Side-chain replacements in an antibody Fv modelled against hemerythrin

The target, a hemerythrin sequence from Acidobacteriota: MALITWDARLETGHPTIDEQHKALIDAYNALHYAMKQGKGKDELHKVLSFLADYTVSHFRMEEDLMAAHAYAGAQRHKELHADLVAKVTDLVHKLNSGQAMLTLQVMDFLEGWLVEHIQGEDYRLAQALRA

The starting antibody Fv: VH: QVQLQQSAAELARPGASVKMSCKASGYNFTIHKMHWIKQRPGQGLEWIGYIRPGLGKIEYNQKFRDKTTLTADKSSSTAYMQLSSLTSEDSAVYYCARYAAFGDNSAYWGQGTLVTVSA VL: QAVVTQESALTTSPGETVTLTCRSSTGAVGDDHYANWVQEKPDHLFTGLIGGDFNRVPGVPARFSGSLIGDKAALTITGAQTEDEAIYFCALSSLDDSVFGGGTKLTVL

In silico complex, binder last:
């Protein structure tokens, strides 16, 4: 059972952004599925690390689009990206070193964060790119 | 200042419905789950359910699924709970709450809405 | 459905350390569930204390801390004070639900 089901409410209208958002949501749902199946910590850490790496790559793509378009909201949007990346990167390092076990809290946070960011910040970016 | 401001006490007859509200201010309403909790006099806490306002995802405690309807209005940052087919067992104080979460350890409880069901 | 178990009552004295616990019937806290700790004081005053990452809610005194002890969530009050006399609930949450324990009445004599 997916925590986030892709539908029209998540569409920004930009093909590349939407494609990568679908991939992010698929990775998020894969982590949830692994947790529901009772997978071991090593497997959960691998799936979380993949999600984190893909998030960084996706944010870089969006920031390249912002720069190419001279997007007026770029600075604030990049700050939101950097803040999330720092939190997730720190968590992954702690999990890999045995200093944390917080995948449920990350899942809960990411559910809310991803939906709000897609519907708000990324939607506004996509609209600016079409203008 | 973050606040969860709940609507006024309700006095209702058996069989009626009541709808109460929880207005959030001072944080991003769309990101966080809004939980609803029941406390009858002299009793502990019963979790009713939550709504996550972004896509309107709702989860109910099975006990309350046929009793309650949760909704949210993102534009006013307000969550709602409707109780239907009221009985004396529904007389309680009902709370909305935001739990502490990863990346944001703030937690907030509304002041409660008293519902009294009497003939 | 999960059953969340807490001690029904504990008694301590000012200056002592006391630990309250919270267990799910369906799995280890931290793997399947995360805990939020809530204090109830007279007149239905609810205050969040500790989140699932064991950080204190802003404004909560440093004597309150959260941890895992084995497969249970734990709330520790280091140097209990008379104003800590209250009922303490844990809420154990998954992504799909949340379940309150029965609450622990803490008496400080």
């Amino acid at each position: 059972m997916a925590l986030i089901t892709w539908d029209a409410r998540l569409e920004t209208g930009h093909p590349t952004i939407d494609e990568q958002h679908k991939a992010l949501i698929d990775a998020y749902n894969a982590l949830h599925y692994a947790m529901k199946q009772g997978k071991g910590k090593d497997e959960l850490h691998k799936v979380l690390s993949f999600l984190a790496d893909y998030t960084v790559s996706h944010f870089r793509m969006e920031e390249d689009l912002m720069a190419a378009h001279a997007y007026a909201g770029a600075q604030r949007h990049k700050e939101l990206h950097a803040d999330l990346v720092a939190k997730v990167t720190d968590l992954v390092h702690k999990l890999n070193s045995g200093q944390a076990m917080l995948t449920l809290q990350v899942m809960d946070f990411l559910e809310g964060w991803l939906v709000e960011h897609i519907q708000g910040e990324d939607y506004r970016l996509a609209q600016a790119l079409r203008a | 200042q973050v606040q969860l401001q709940q609507s006024a006490a309700e006095l209702a007859r058996p069989g009626a419905s009541v709808k109460m509200s929880c207005k959030a201010s001072g944080y991003n309403f769309t990101i966080h789950k809004m939980h609803w909790i029941k406390q009858r006099p002299g009793q502990g806490l019963e979790w009713i359910g939550y709504i996550r306002p972004g896509l309107g995802k709702i989860e109910y405690n099975q006990k309350f699924r046929d009793k309650t309807t949760l909704t949210a209005d993102k534009s006013s940052s307000t969550a709602y709970m409707q109780l239907s087919s009221l009985t004396s067992e529904d007389s309680a104080v009902y709370y909305c709450a935001r739990y502490a979460a990863f990346g944001d350890n703030s937690a907030y409880w509304g002041q409660g809405t008293l519902v009294t069901v009497s003939a | 459905q999960a059953v969340v178990t807490q001690e029904s009552a504990l008694t301590t004295s000012p200056g002592e350390t006391v630990t309250l616990t919270c267990r799910s019937s369906t799995g280890a806290v931290g793997d399947d569930h995360y805990a939020n700790w809530v204090q109830e004081k007279p007149d239905h005053l609810f205050t969040g204390l500790i989140g699932g990452d064991f950080n204190r809610v802003p404004g909560v005194p440093a004597r309150f801390s959260g941890s895992l002890i084995g497969d249970k969530a734990a709330l520790t009050i280091t140097g209990a004070q008379t104003e800590d006399e209250a009922i303490y609930f844990c809420a154990l949450s998954s992504l799909d639900d949340s379940v309150f324990g029965g609450g622990t009445k803490l008496t400080v004599l």

The site was largely helical and centred on the target's stretch from Leu104 to Glu116. In the starting design, heavy-chain loops met its acidic residues and a hydrophobic patch around Leu91 and Phe109, while the light chain lay over Met101, Leu104 and Gln105. Binder residues carry the prefix H: (heavy) or L: (light), target residues carry none, and numbering is sequential along each chain. All structures, and all verdicts on binding, came from computation rather than measurement. Each design was built on the best so far, called the incumbent, and compared with it.

The first design, L:D31N + L:L95N, outperformed the starting Fv in predicted binding. In CDR-L3, L:Leu95 had rested against Leu3, Leu104, Met107 and Asp108. Asparagine kept only Leu3 of these but formed a hydrogen bond to His32, suggesting that a polar group suited this edge of the site. Position L:31 made no steady contact before or after. Elsewhere, H:Ile31 and H:His32 reached Phe109, and the backbone of H:Ala100 bonded to Gln105. Neither replacement could be credited alone, and both passed into the new incumbent.

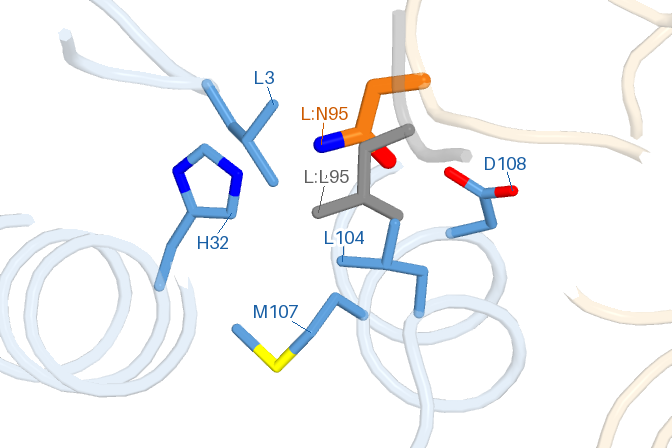
L:L95N near Leu3, His32, Leu104, Met107 and Asp108, with the old side chain gray, the new one orange and target residues blue. The close-ups each come from a single predicted structure, whose polar contacts are dashed; the description keeps to bonds found in a majority of the models.

H:R52Y + L:G30Q was a heavy loser for predicted binding. H:Arg52, in CDR-H2, had formed salt bridges with Asp108 and Glu111 and a hydrogen bond to the Asp108 backbone. Tyrosine gave these up and merely leaned on Gly112. Position L:30 grazed Met101 either way, so the missing positive charge was the likelier cause.

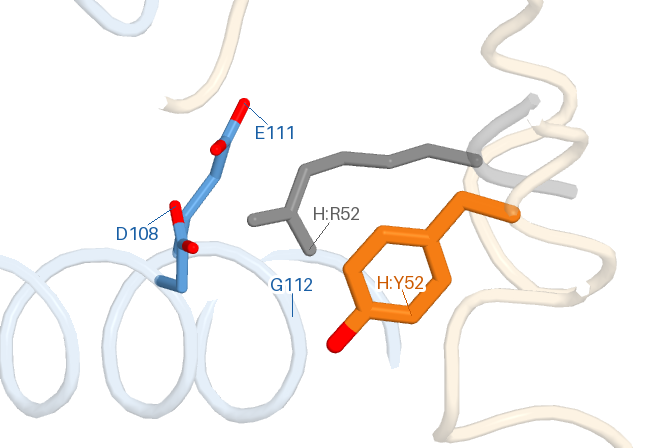
H:R52Y beside Asp108, Glu111 and Gly112.

H:G103R + L:G52N rendered the binder far less sticky in the model. The glycines, in CDR-H3 and CDR-L2, had only brushed Lys87 and Gln105, respectively. The variant could not be placed with confidence, so there were no new contacts to explain the result. An arginine near Lys87 might have been repelled, or either loop might have needed glycine's flexibility.

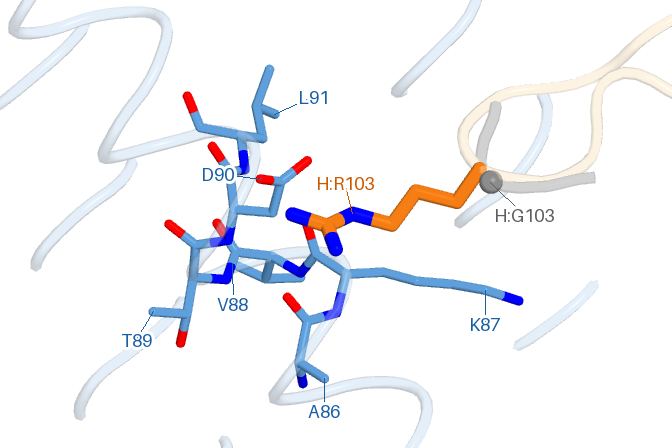
H:G103R laid onto the earlier design's pose, near Lys87, Asp90 and Leu91.

H:R52I + L:Y34F fell far below the incumbent in predicted binding, and its placement was also unreliable. L:Tyr34, in CDR-L1, had lain against Leu104 and Gln105 and hydrogen-bonded to Asp108. Phenylalanine lacks the hydroxyl and isoleucine lacks arginine's charge, so the pair presumably deprived Asp108 of partners from both chains.

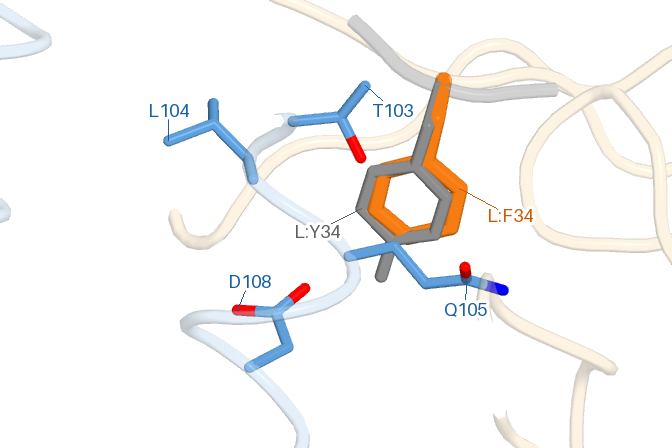
L:Y34F laid onto the earlier design's pose, near Leu104, Gln105 and Asp108.

H:G103L + L:D32E counted as a loser for computed binding. The leucine settled against Lys87 and Phe109, but neighbouring H:Phe102 lost Lys87, while position L:32 remained at the fringe of Leu104. The added bulk may have competed with the phenylalanine for the same surface.

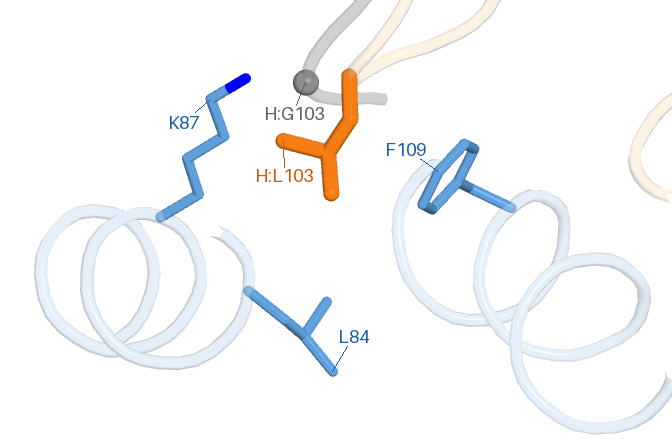
H:G103L with Leu84, Lys87 and Phe109.

With H:F102L + L:D53T, the binder was predicted to cling much less well. H:Phe102, in CDR-H3, had covered Lys87, Leu91, Val106 and Phe109, and the smaller leucine no longer reached Val106. In CDR-L2, threonine lost the backbone hydrogen bond that L:Asp53 had made with Gln105. H:Leu55 also let go of Arg9 and Leu10, so the damage was not merely local.

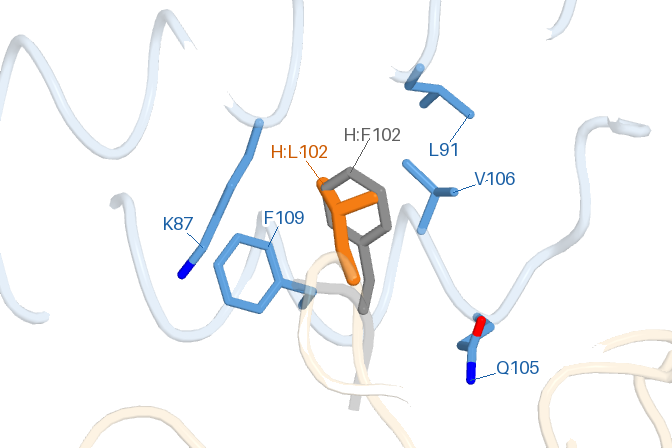
H:F102L among Lys87, Leu91, Val106 and Phe109.

H:R52N + L:Y34E badly underperformed the incumbent in predicted binding and yielded no trustworthy pose. Asparagine is too short and uncharged to replace arginine's salt bridges, and glutamate exchanged the tyrosine ring for a negative charge that would lie near Asp108. Either could have been costly against this acidic surface.

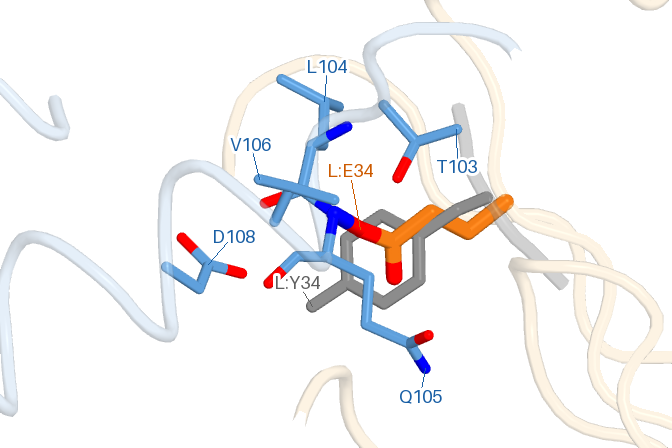
L:Y34E near Leu104, Gln105 and Asp108.

H:L55F + H:G103D came out a loser for modelled binding. In CDR-H2, H:Leu55 had nestled against Arg9, Leu10 and Val115. Phenylalanine retained Val115 and the backbone hydrogen bond to Arg9 but lost the packing on Arg9 and Leu10, perhaps because a flat ring fitted less well than a branched chain. The aspartate touched Lys87 and Phe109 without forming a salt bridge.

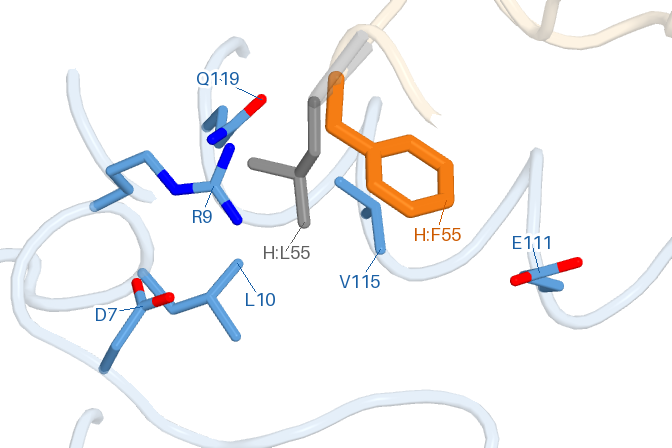
H:L55F near Arg9, Leu10 and Val115.

H:F102W + L:G30R left the binder about as sticky as before, by prediction. Tryptophan preserved the phenylalanine's contacts and extended to Val88 and Gln105, whereas arginine at L:30 found no steady partner in place of glycine's faint contact with Met101. The patch apparently had room for a larger aromatic ring, but the pair brought no net gain and the incumbent stayed.

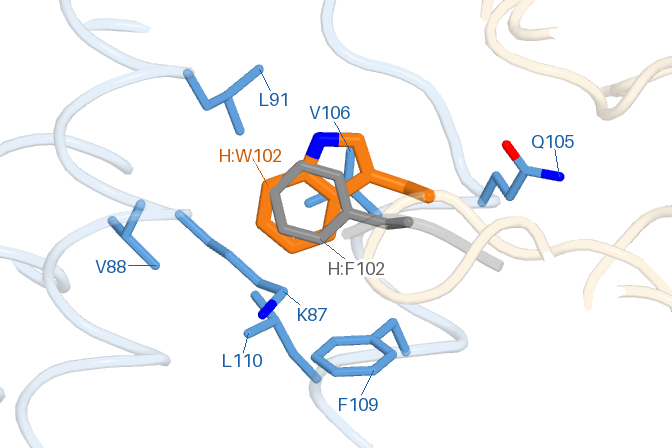
H:F102W among Lys87, Val88, Leu91, Gln105, Val106 and Phe109.

H:K57T + H:G103L ranked far beneath the incumbent in computed binding. H:Lys57, in CDR-H2, had formed a salt bridge with Glu111, which threonine scarcely reached. The leucine lay against Lys87, the pose shifted, and H:Ile31 and H:His32 left Phe109. Because H:G103L had appeared earlier in a milder loss, the broken salt bridge probably added to the cost, although the accompanying replacements differed.

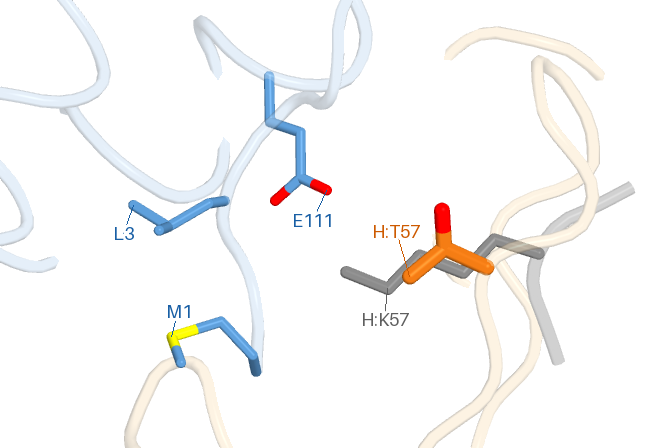
H:K57T with Met1, Leu3 and Glu111.

L:G30Y + L:S94G emerged as a winner for predicted binding. Where L:Gly30 in CDR-L1 had only skimmed Met101, tyrosine lay against both Met101 and Thr103, something neither glutamine nor arginine had achieved. Position L:94, in CDR-L3, stayed in marginal contact with Leu104 and Asp108. The ring's new packing was the more visible explanation, though an effect of glycine on loop shape could not be excluded. Both replacements joined the incumbent.

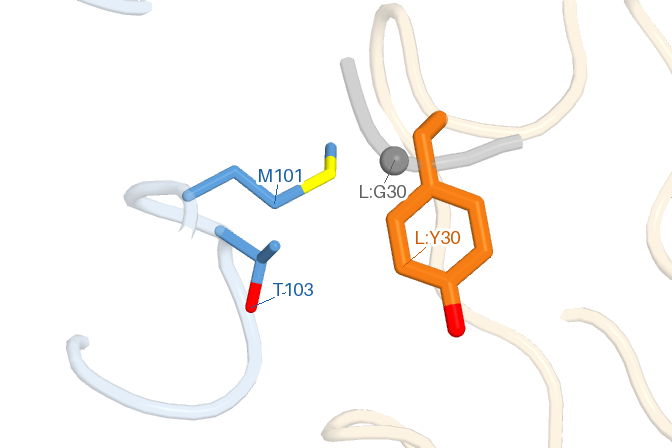
L:G30Y beside Met101 and Thr103.

H:G54S + L:D96G made the modelled binder much less adhesive. H:Gly54, in CDR-H2, had hovered near Val115 and Gln119. Serine instead met Glu116, while H:Asn28 and H:Thr30 lost their hold on that residue. Position L:96 had no steady contact in either form. New bonds from L:Asp32 and L:Asn95 to Lys36 did not compensate, which suggested that the CDR-H1 grip on Glu116 mattered more.

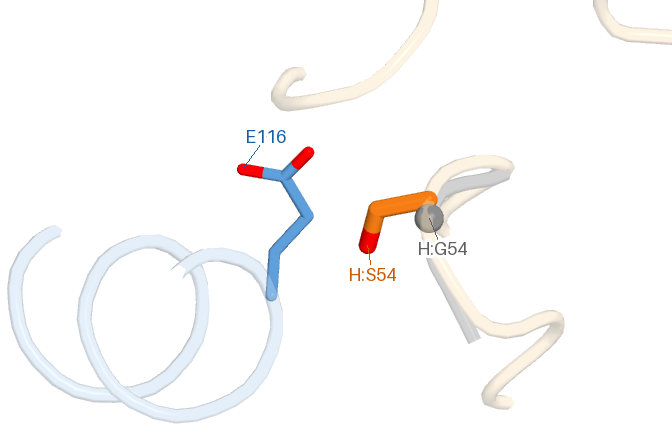
H:G54S near Glu116, with the old binder laid onto the new pose.

H:T30H + H:G103E trailed the incumbent in predicted binding. Histidine in CDR-H1 touched Glu116 as threonine had, but H:Asn28 lost its hydrogen bond and packing there. The glutamate reached Lys87 yet also came close to Asp90, where like charges probably worked against it.

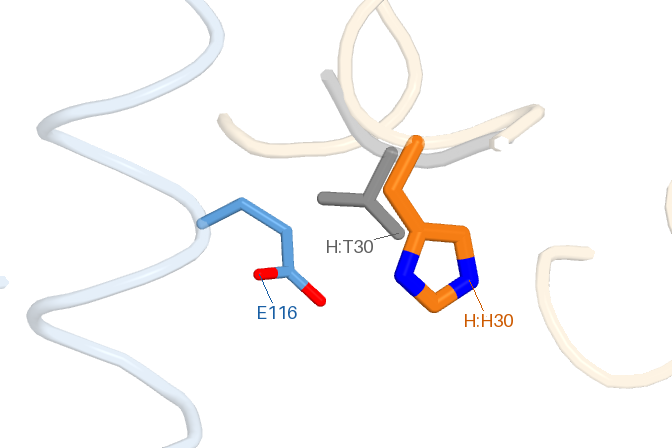
H:T30H beside Glu116.

H:A100L + H:F102G was predicted to be a severe loser for binding. Glycine left the hydrophobic patch almost uncovered, just grazing Gln105 and Phe109, and leucine lost the backbone hydrogen bond from H:Ala100 to Gln105. L:Asn95 also lost its bond to His32. Removing the aromatic ring was a plausible main cause, though it was not tested alone.

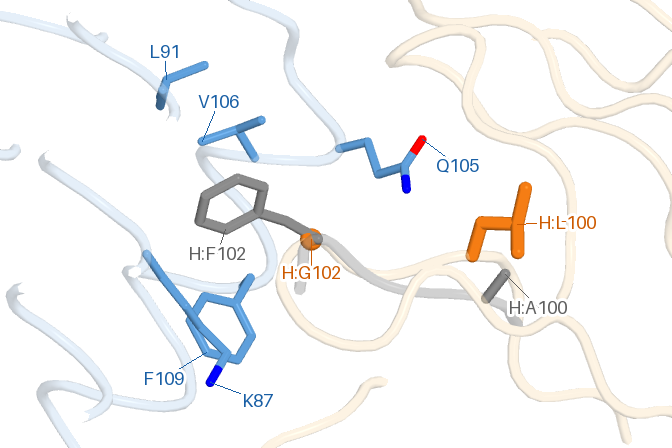
H:A100L + H:F102G near Lys87, Leu91, Gln105, Val106 and Phe109.

The best design overall therefore carried L:G30Y + L:D31N + L:S94G + L:L95N, with the heavy chain unchanged. Its predicted binding was far better than that of the starting Fv, and its interface was modelled with confidence.

The final sequence: VH: QVQLQQSAAELARPGASVKMSCKASGYNFTIHKMHWIKQRPGQGLEWIGYIRPGLGKIEYNQKFRDKTTLTADKSSSTAYMQLSSLTSEDSAVYYCARYAAFGDNSAYWGQGTLVTVSA VL: QAVVTQESALTTSPGETVTLTCRSSTGAVYNDHYANWVQEKPDHLFTGLIGGDFNRVPGVPARFSGSLIGDKAALTITGAQTEDEAIYFCALSGNDDSVFGGGTKLTVL

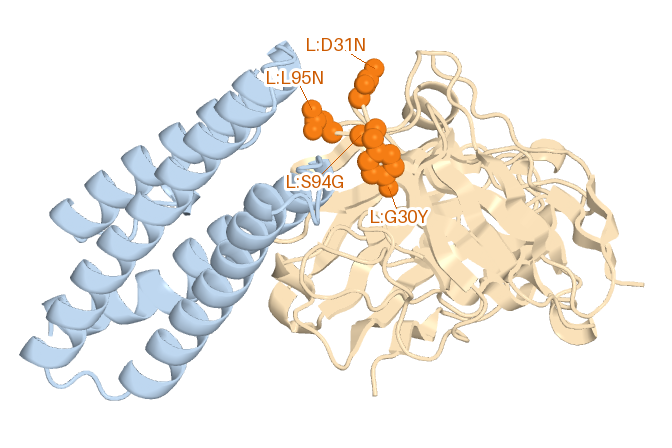
The whole final complex, with the target pale blue, the binder pale orange and the side chains that differ from the start as orange spheres.

Since replacements always came in pairs, the preferences of single positions remained inferences. The predictions favored an acidic centre, Asp108 and Glu111, met by the long positive side chains of H:Lys33, H:Arg52 and H:Lys57 and by the hydroxyl of L:Tyr34. They favored a large aromatic residue at H:102 over Leu91, Val106 and Phe109, and leucine at H:55 against Arg9, Leu10 and Val115. At the edges, they favored tyrosine at L:30 over Met101 and Thr103, asparagine at L:95 bonding to His32, and an undisturbed hold on Glu116 by H:Asn28 and H:Thr30.

They argued against removing the positive charges at H:52 or H:57, shrinking H:102, or placing acidic groups near Asp108 or Asp90. They also favored keeping glycine at H:54, L:52 and especially H:103, where every design that added a side chain fared worse, even when that side chain reached the target.